The target is a putative gamma-glutamylcyclotransferase from Rhodobacterales.

Target sequence: MADIFLYGTLCDLELLQICLGRSLDEIDKQPARLDNYSVFWVKGRNFPVIKFVEGASAQGLVLFDLSNDELSRLDFYEGSFNYELRKVSIYIENKQLSDHTNMVEAQVYFNMDEKIEVGDQWSLRNWQAEFGVVSRRVAIEFMQLHNLSDEINLLMEYENIYSRVFKN

Starting minibinder sequence: MKSALRQLIEKHPEALAEHRAAFQAFLDDPDADDEYFLAPEKVQRDDGTYLIIRVVRNSDQEVVEEYEAKI

Structure prediction before any mutation:
Amino acid sequence: MADIFLYGTLCDLELLQICLGRSLDEIDKQPARLDNYSVFWVKGRNFPVIKFVEGASAQGLVLFDLSNDELSRLDFYEGSFNYELRKVSIYIENKQLSDHTNMVEAQVYFNMDEKIEVGDQWSLRNWQAEFGVVSRRVAIEFMQLHNLSDEINLLMEYENIYSRVFKN
Amino acid sequence: MKSALRQLIEKHPEALAEHRAAFQAFLDDPDADDEYFLAPEKVQRDDGTYLIIRVVRNSDQEVVEEYEAKI
């Protein structure tokens, strides 16, 4: 079981459901923030990266008690783009709670390319408007490969699927 | 579908040889990538590892073909 803080495209609940392979109704998910980080578009790409920025805060969603299968599916999706999990402390933002923070430990996907170039500050809403439909259609097909990570060039397959879906 | 299918054939040419004609029909179909996707699966059984290749129709998500090979 694992607790995961999401800050990027997987905060889109339709995409998240596609990637996890089941309804989100039974998954405990809460708004949360990670202090001293900010989220940016990767320069020239349609996905985000999280970077240390002293004094900033990254808004997101924490998922609690993910099963091994669910974690494996997220690792498949994120790992195809060189993301790996690292432990962090996050704050749960529940509107019913007082201003007292609820700090918990969770894991966050970090891009392992330290030289990655960033663009503008990330906006989930802008991603959803411009890329959401295509990305969800791509994920339906891509996630069918989740058990074959050692058989197929996954980055090449993602790009092939995306290219076909985007043109249509 | 076609890119994934080509990669699987290239990686397991002997195991998938009995299905090659069926796979070639999909590879030759200009509409296949728009109409179908693959849902392949590796399965461990008592006598070894099997590759199951399912062809799924986009419009209704029905499995229209299924192929099995020991790898």

Every structure and binding effect we discuss was computed, and none was tested by experiment.

## Round 1: Position 40

As a variant of the starting design, our first reference, proline 40 to leucine was predicted to be a weaker binder. In the binder's first strand, Pro40 had rested against target Leu145 and Leu148. Leucine gave no reliable pose, so perhaps proline's compact, rigid ring mattered beyond being hydrophobic.

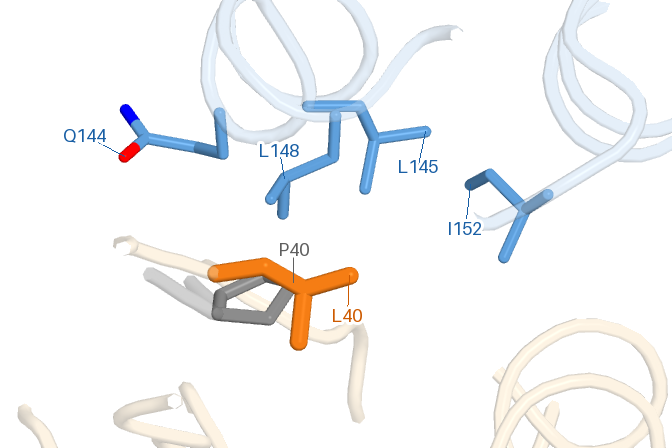
Proline 40 to leucine near target Leu145 and Leu148, with the old side chain gray, the new one orange and target residues blue. In every panel, a dashed line is a polar contact in that particular model; a bond that most other predictions lack is treated as absent in the text.

## Round 2: Position 37

Next came phenylalanine 37 to tyrosine, and predicted affinity matched the reference, which stayed. From the binder's first strand, either ring lay against target Glu141 and Gln144, so the extra hydroxyl apparently added little.

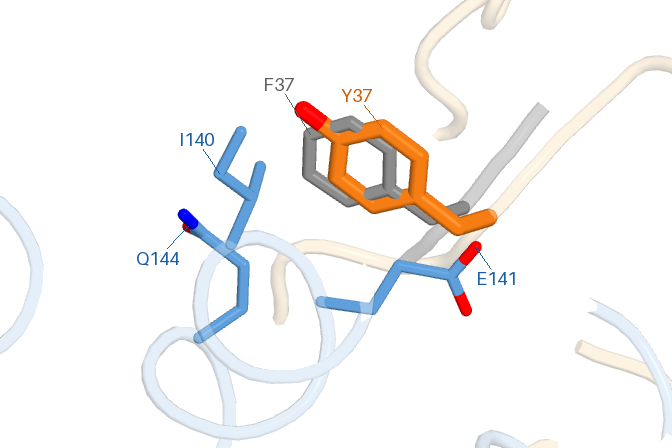
Phenylalanine 37 to tyrosine beside target Ile140, Glu141 and Gln144.

## Round 3: Positions 1 and 42

With methionine 1 to leucine and lysine 42 to arginine applied, binding was expected to stay about flat, and neither was kept. The binder's terminal Met1 had grazed target Glu141 and Arg164, while its first-strand Lys42 formed salt bridges with target Asp150 and Glu151. Arginine preserves that charge, but the variant's pose was too uncertain to explain the tie.

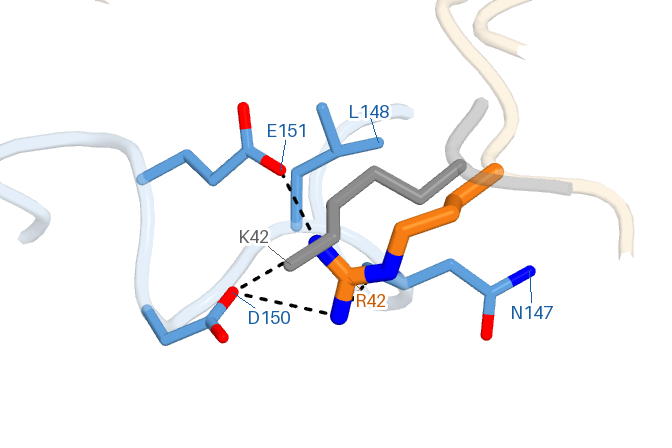
Lysine 42 to arginine near target Asp150 and Glu151.

## Round 4: Position 58

Asparagine 58 to isoleucine made a stronger predicted binder and became the reference. This binder loop position went from no steady contact to brushing target Glu141 and Arg164, while binder Asp33 stopped packing against that arginine. Such light contacts don't fully explain the gain.

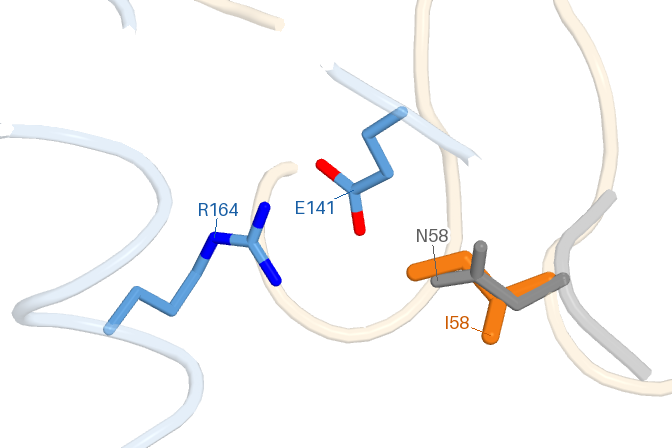
Asparagine 58 to isoleucine near target Glu141 and Arg164.

## Round 5: Position 37

Phenylalanine 37 to tyrosine returned on the new reference, and modeled affinity was again about level. Both rings still leaned on target Glu141 and Gln144, and the binder kept phenylalanine.

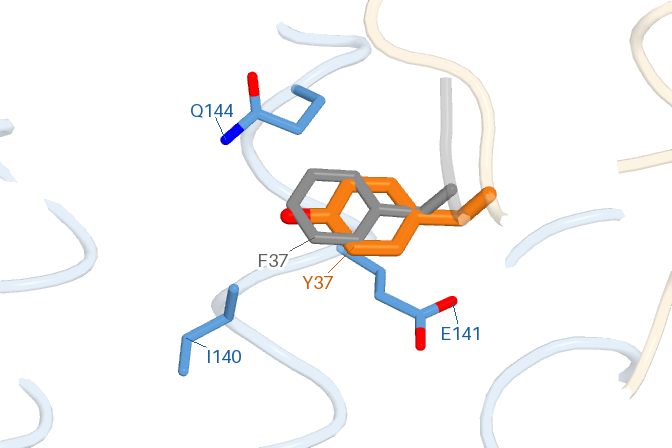
Phenylalanine 37 to tyrosine next to target Ile140, Glu141 and Gln144.

## Round 6: Position 37

When phenylalanine 37 to glutamate was applied, predicted binding fell sharply. The binder lost the ring that had covered target Glu141 and Gln144, and no dependable pose emerged. A negative charge near Glu141 may have compounded that loss.

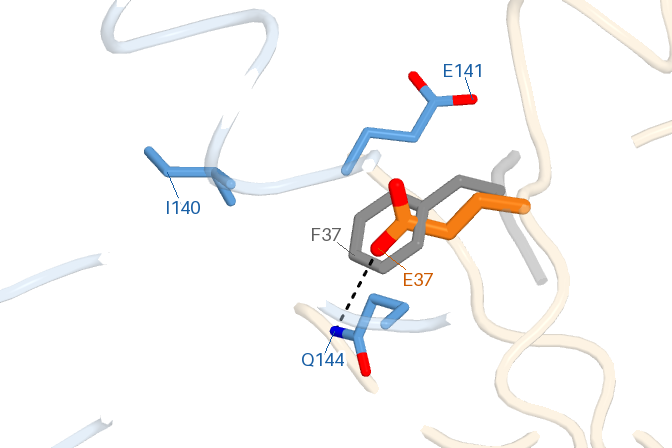
Phenylalanine 37 to glutamate, with target Ile140, Glu141 and Gln144.

## Round 7: Positions 8 and 34

The variant with leucine 8 to isoleucine and aspartate 34 to asparagine was predicted to bind more strongly, and both entered the reference. In the binder's first helix, Leu8 had packed against target Ile152, and isoleucine reached Leu148 as well. Binder loop residue 34 only skimmed target Arg164 and Asn168, before and after.

Binder His12 and Leu51 gained packing against target Glu151 and Leu148, respectively, while binder Ser3, Ala4 and Gln7 each lost a contact. Better hydrophobic coverage is a plausible reason, but we can't credit either mutation alone.

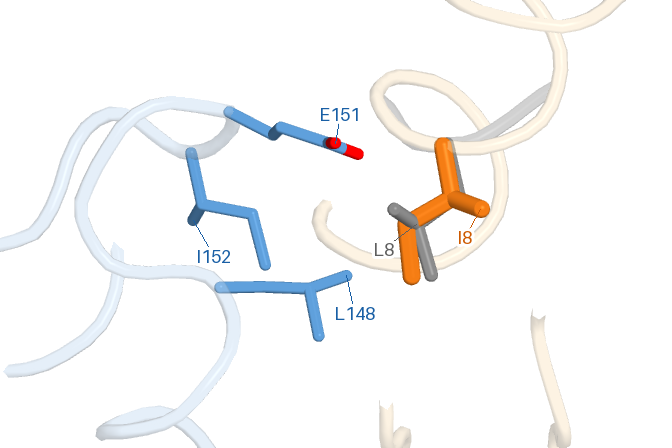
Leucine 8 to isoleucine among target Leu148, Glu151 and Ile152.

## Round 8: Positions 39 and 40

Then came alanine 39 to leucine with proline 40 to tyrosine, and computed affinity dropped far below the reference. The original first-strand residues had nestled against target Gln144, Leu145 and Leu148. The larger pair had no trustworthy pose, perhaps because one or both crowded that surface.

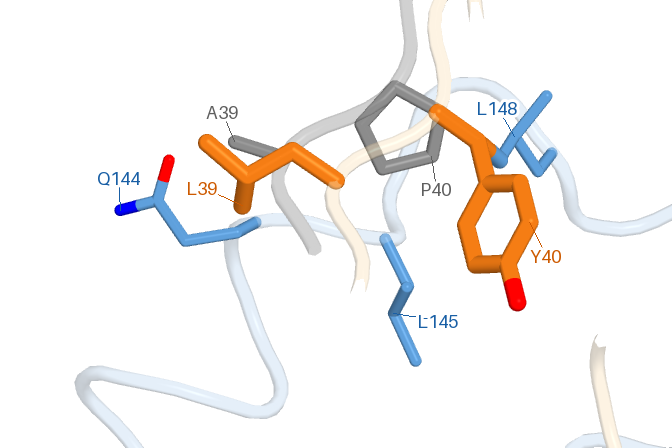
Alanine 39 to leucine and proline 40 to tyrosine near target Gln144, Leu145 and Leu148.

## Round 9: Position 61

With glutamine 61 to aspartate applied, binding was expected to rise greatly, and this became the reference. In the binder's third strand, glutamine had only grazed target Ile140. Aspartate formed a salt bridge with target Arg137, and binder Ile58 now packed against target Arg164. Pairing opposite charges probably drove the gain.

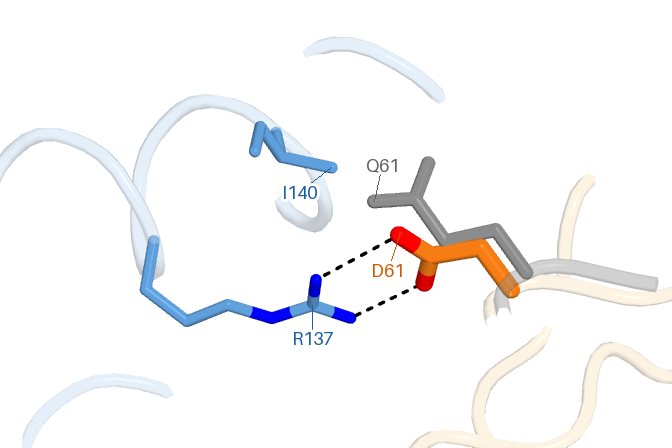
Glutamine 61 to aspartate beside target Arg137 and Ile140.

## Round 10: Position 51

As a variant of that reference, leucine 51 to alanine was a far weaker predicted binder. Leucine had reached from the binder's second strand to target Leu148, whereas alanine held no steady contact. The pose shifted and binder Lys42 moved against Leu148, apparently a poor substitute for the lost hydrophobic partner.

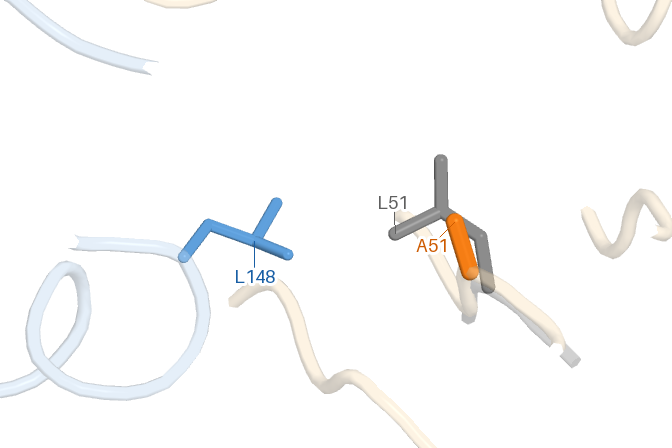
Leucine 51 to alanine opposite target Leu148.

## Round 11: Position 33

Next was aspartate 33 to tryptophan, and modeled affinity decreased steeply. The binder's loop had hydrogen-bonded to target Arg164 through the Asp33 backbone, but tryptophan made only glancing contact. Binder Gln7 also lost its hydrogen bond to target Glu157, though binder Met1 and Ala4 gained contacts. The bulky ring may have disturbed how the loop sat.

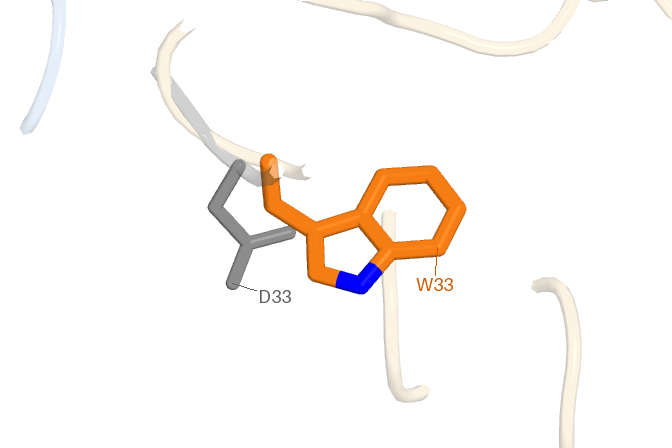
Aspartate 33 to tryptophan, with no target residue near enough to draw.

## Round 12: Positions 7 and 58

When glutamine 7 to arginine and isoleucine 58 to arginine were applied, predicted binding went far down. From the binder's first helix, Gln7 had packed on target Ile152 and hydrogen-bonded to Glu157 and the Asn153 backbone. Arginine merely brushed that area.

Binder Arg58 kept the packing on target Arg164 and gained a salt bridge to Glu141, but brought positive charge close to Arg164. Binder Ile8, Asp33 and Ala39 also lost contacts. Either mutation could have been responsible, and a new salt bridge wasn't enough.

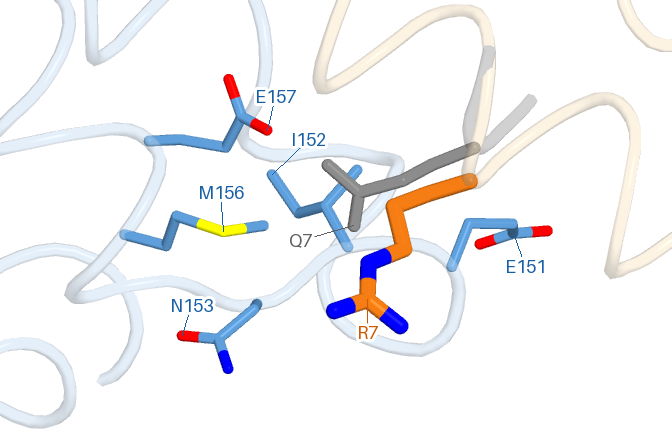
Glutamine 7 to arginine near target Ile152, Asn153 and Glu157.

## Round 13: Position 37

Phenylalanine 37 to glutamine was predicted to be a much weaker binder than the reference. Glutamine still packed on target Glu141 but lost Gln144. Binder Ile8, Ala39 and Ile58 also lost packing, despite other gains along the first helix. Since tyrosine was tolerated, while glutamate and neutral glutamine both fared badly, the aromatic ring seemed to be what counted.

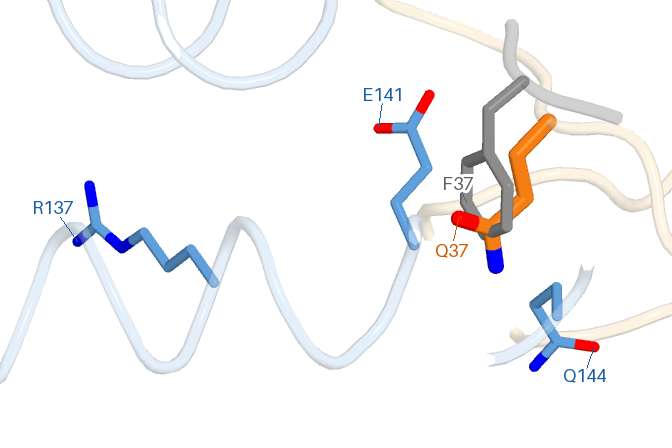
Phenylalanine 37 to glutamine, with target Arg137, Glu141 and Gln144.

## Round 14: Positions 40 and 58

Next were proline 40 to lysine and isoleucine 58 to phenylalanine, and computed affinity decreased greatly. The original binder residues had packed against the target's Leu145 and Leu148 pair and its Arg164, respectively. With no reliable pose we can't divide the blame, though every variant replacing Pro40 had fared worse.

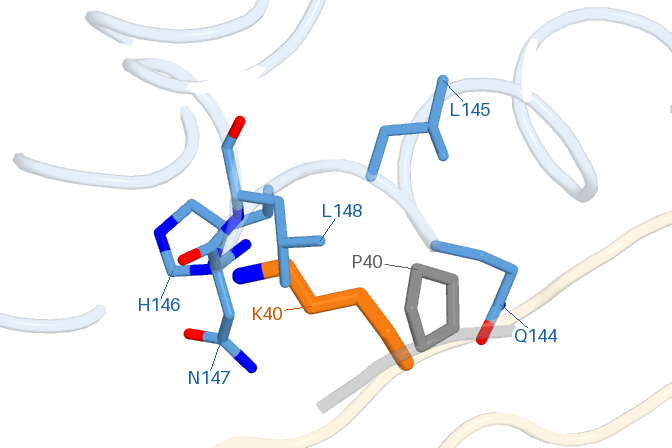
Proline 40 to lysine, overlaid on the earlier design's pose, near target Leu145 and Leu148.

## Round 15: Position 3

With serine 3 to proline applied, binding was expected to fall a long way. In the binder's first helix, Ser3 had hydrogen-bonded to target Glu157. Proline, which cannot donate a hydrogen bond, only skimmed Met156, Glu157 and Asn160. Binder Gln7 lost its bond to Glu157 too, which probably loosened the helix's hold.

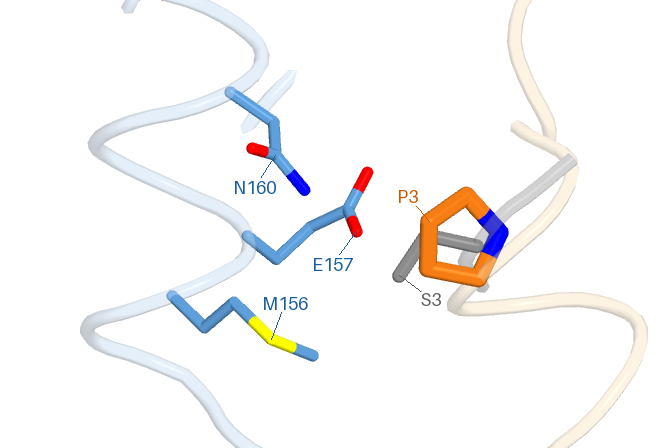
Serine 3 to proline beside target Met156, Glu157 and Asn160.

## Round 16: Positions 42 and 51

The variant with lysine 42 to isoleucine and leucine 51 to methionine was a far weaker predicted binder. Binder residue 42 traded its salt bridge with target Glu151 for packing against Leu148 and Glu151. Binder Met51 scarcely reached Leu148, where leucine had packed, and binder Ile8 lost target Ile152. The lost charge pair, the looser packing, or both could have mattered.

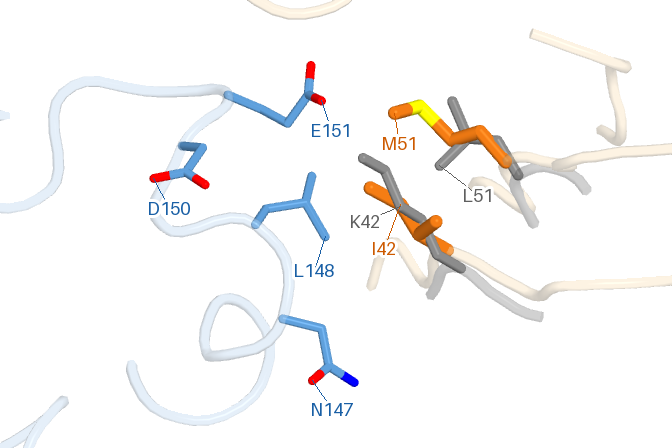
Lysine 42 to isoleucine and leucine 51 to methionine near target Leu148 and Glu151.

## Round 17: Positions 7 and 38

Then came glutamine 7 to glutamate with leucine 38 to methionine, and predicted affinity fell far below the reference. Binder Glu7 kept its contacts with target Ile152 and Asn153, but the hydrogen bond to Glu157 gave way to neighboring negative charges. Binder Ile8 lost target Ile152, while binder Ala4 gained contacts with Glu157.

In the binder's first strand, residue 38 just grazed target Gln144 and Leu145 either way. Repulsion was therefore the likelier cause, though it wasn't tested alone.

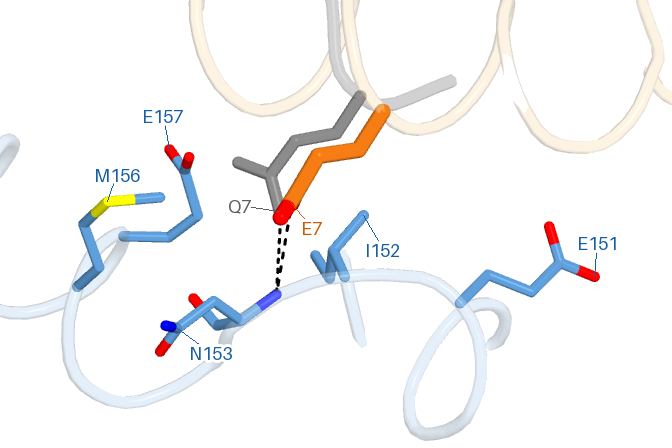
Glutamine 7 to glutamate near target Ile152, Asn153 and Glu157.

## What the target wants

The best design came from round 9 and carried Ile8, Asn34, Ile58 and Asp61. It had a confidently modeled interface and was predicted to bind far better than the start.

Final sequence: MKSALRQIIEKHPEALAEHRAAFQAFLDDPDADNEYFLAPEKVQRDDGTYLIIRVVRISDDEVVEEYEAKI

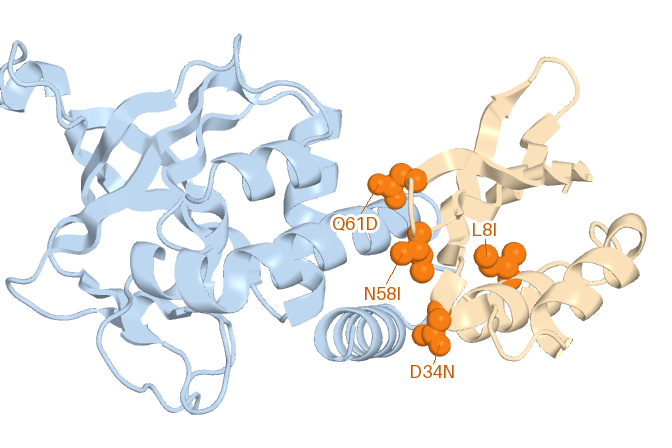
The final complex, with the target pale blue, the binder pale orange and side chains differing from the start as orange spheres.

So what did the predictions favor? They favored covering target Leu145, Leu148 and Ile152 with the binder's hydrophobic Ile8, Pro40 and Leu51. Against target Glu141 and Gln144, they favored an aromatic ring at binder position 37, with small Ala39 nearby.

Around that packing, they favored matched charges: binder Asp61 with target Arg137, and binder Lys42 with target Glu151, which binder Lys11 and His12 also contacted. The binder's neutral, polar Ser3 and Gln7 hydrogen-bonded to target Glu157, while binder Ile58 and the Asp33 backbone held target Arg164.

They argued against replacing binder Pro40, removing the ring at 37, shrinking Leu51, or placing proline at 3 or tryptophan at 33. More tentatively, because these mutations came in pairs, they disfavored charge at binder position 7, arginine at 58 and giving up the salt bridge at 42.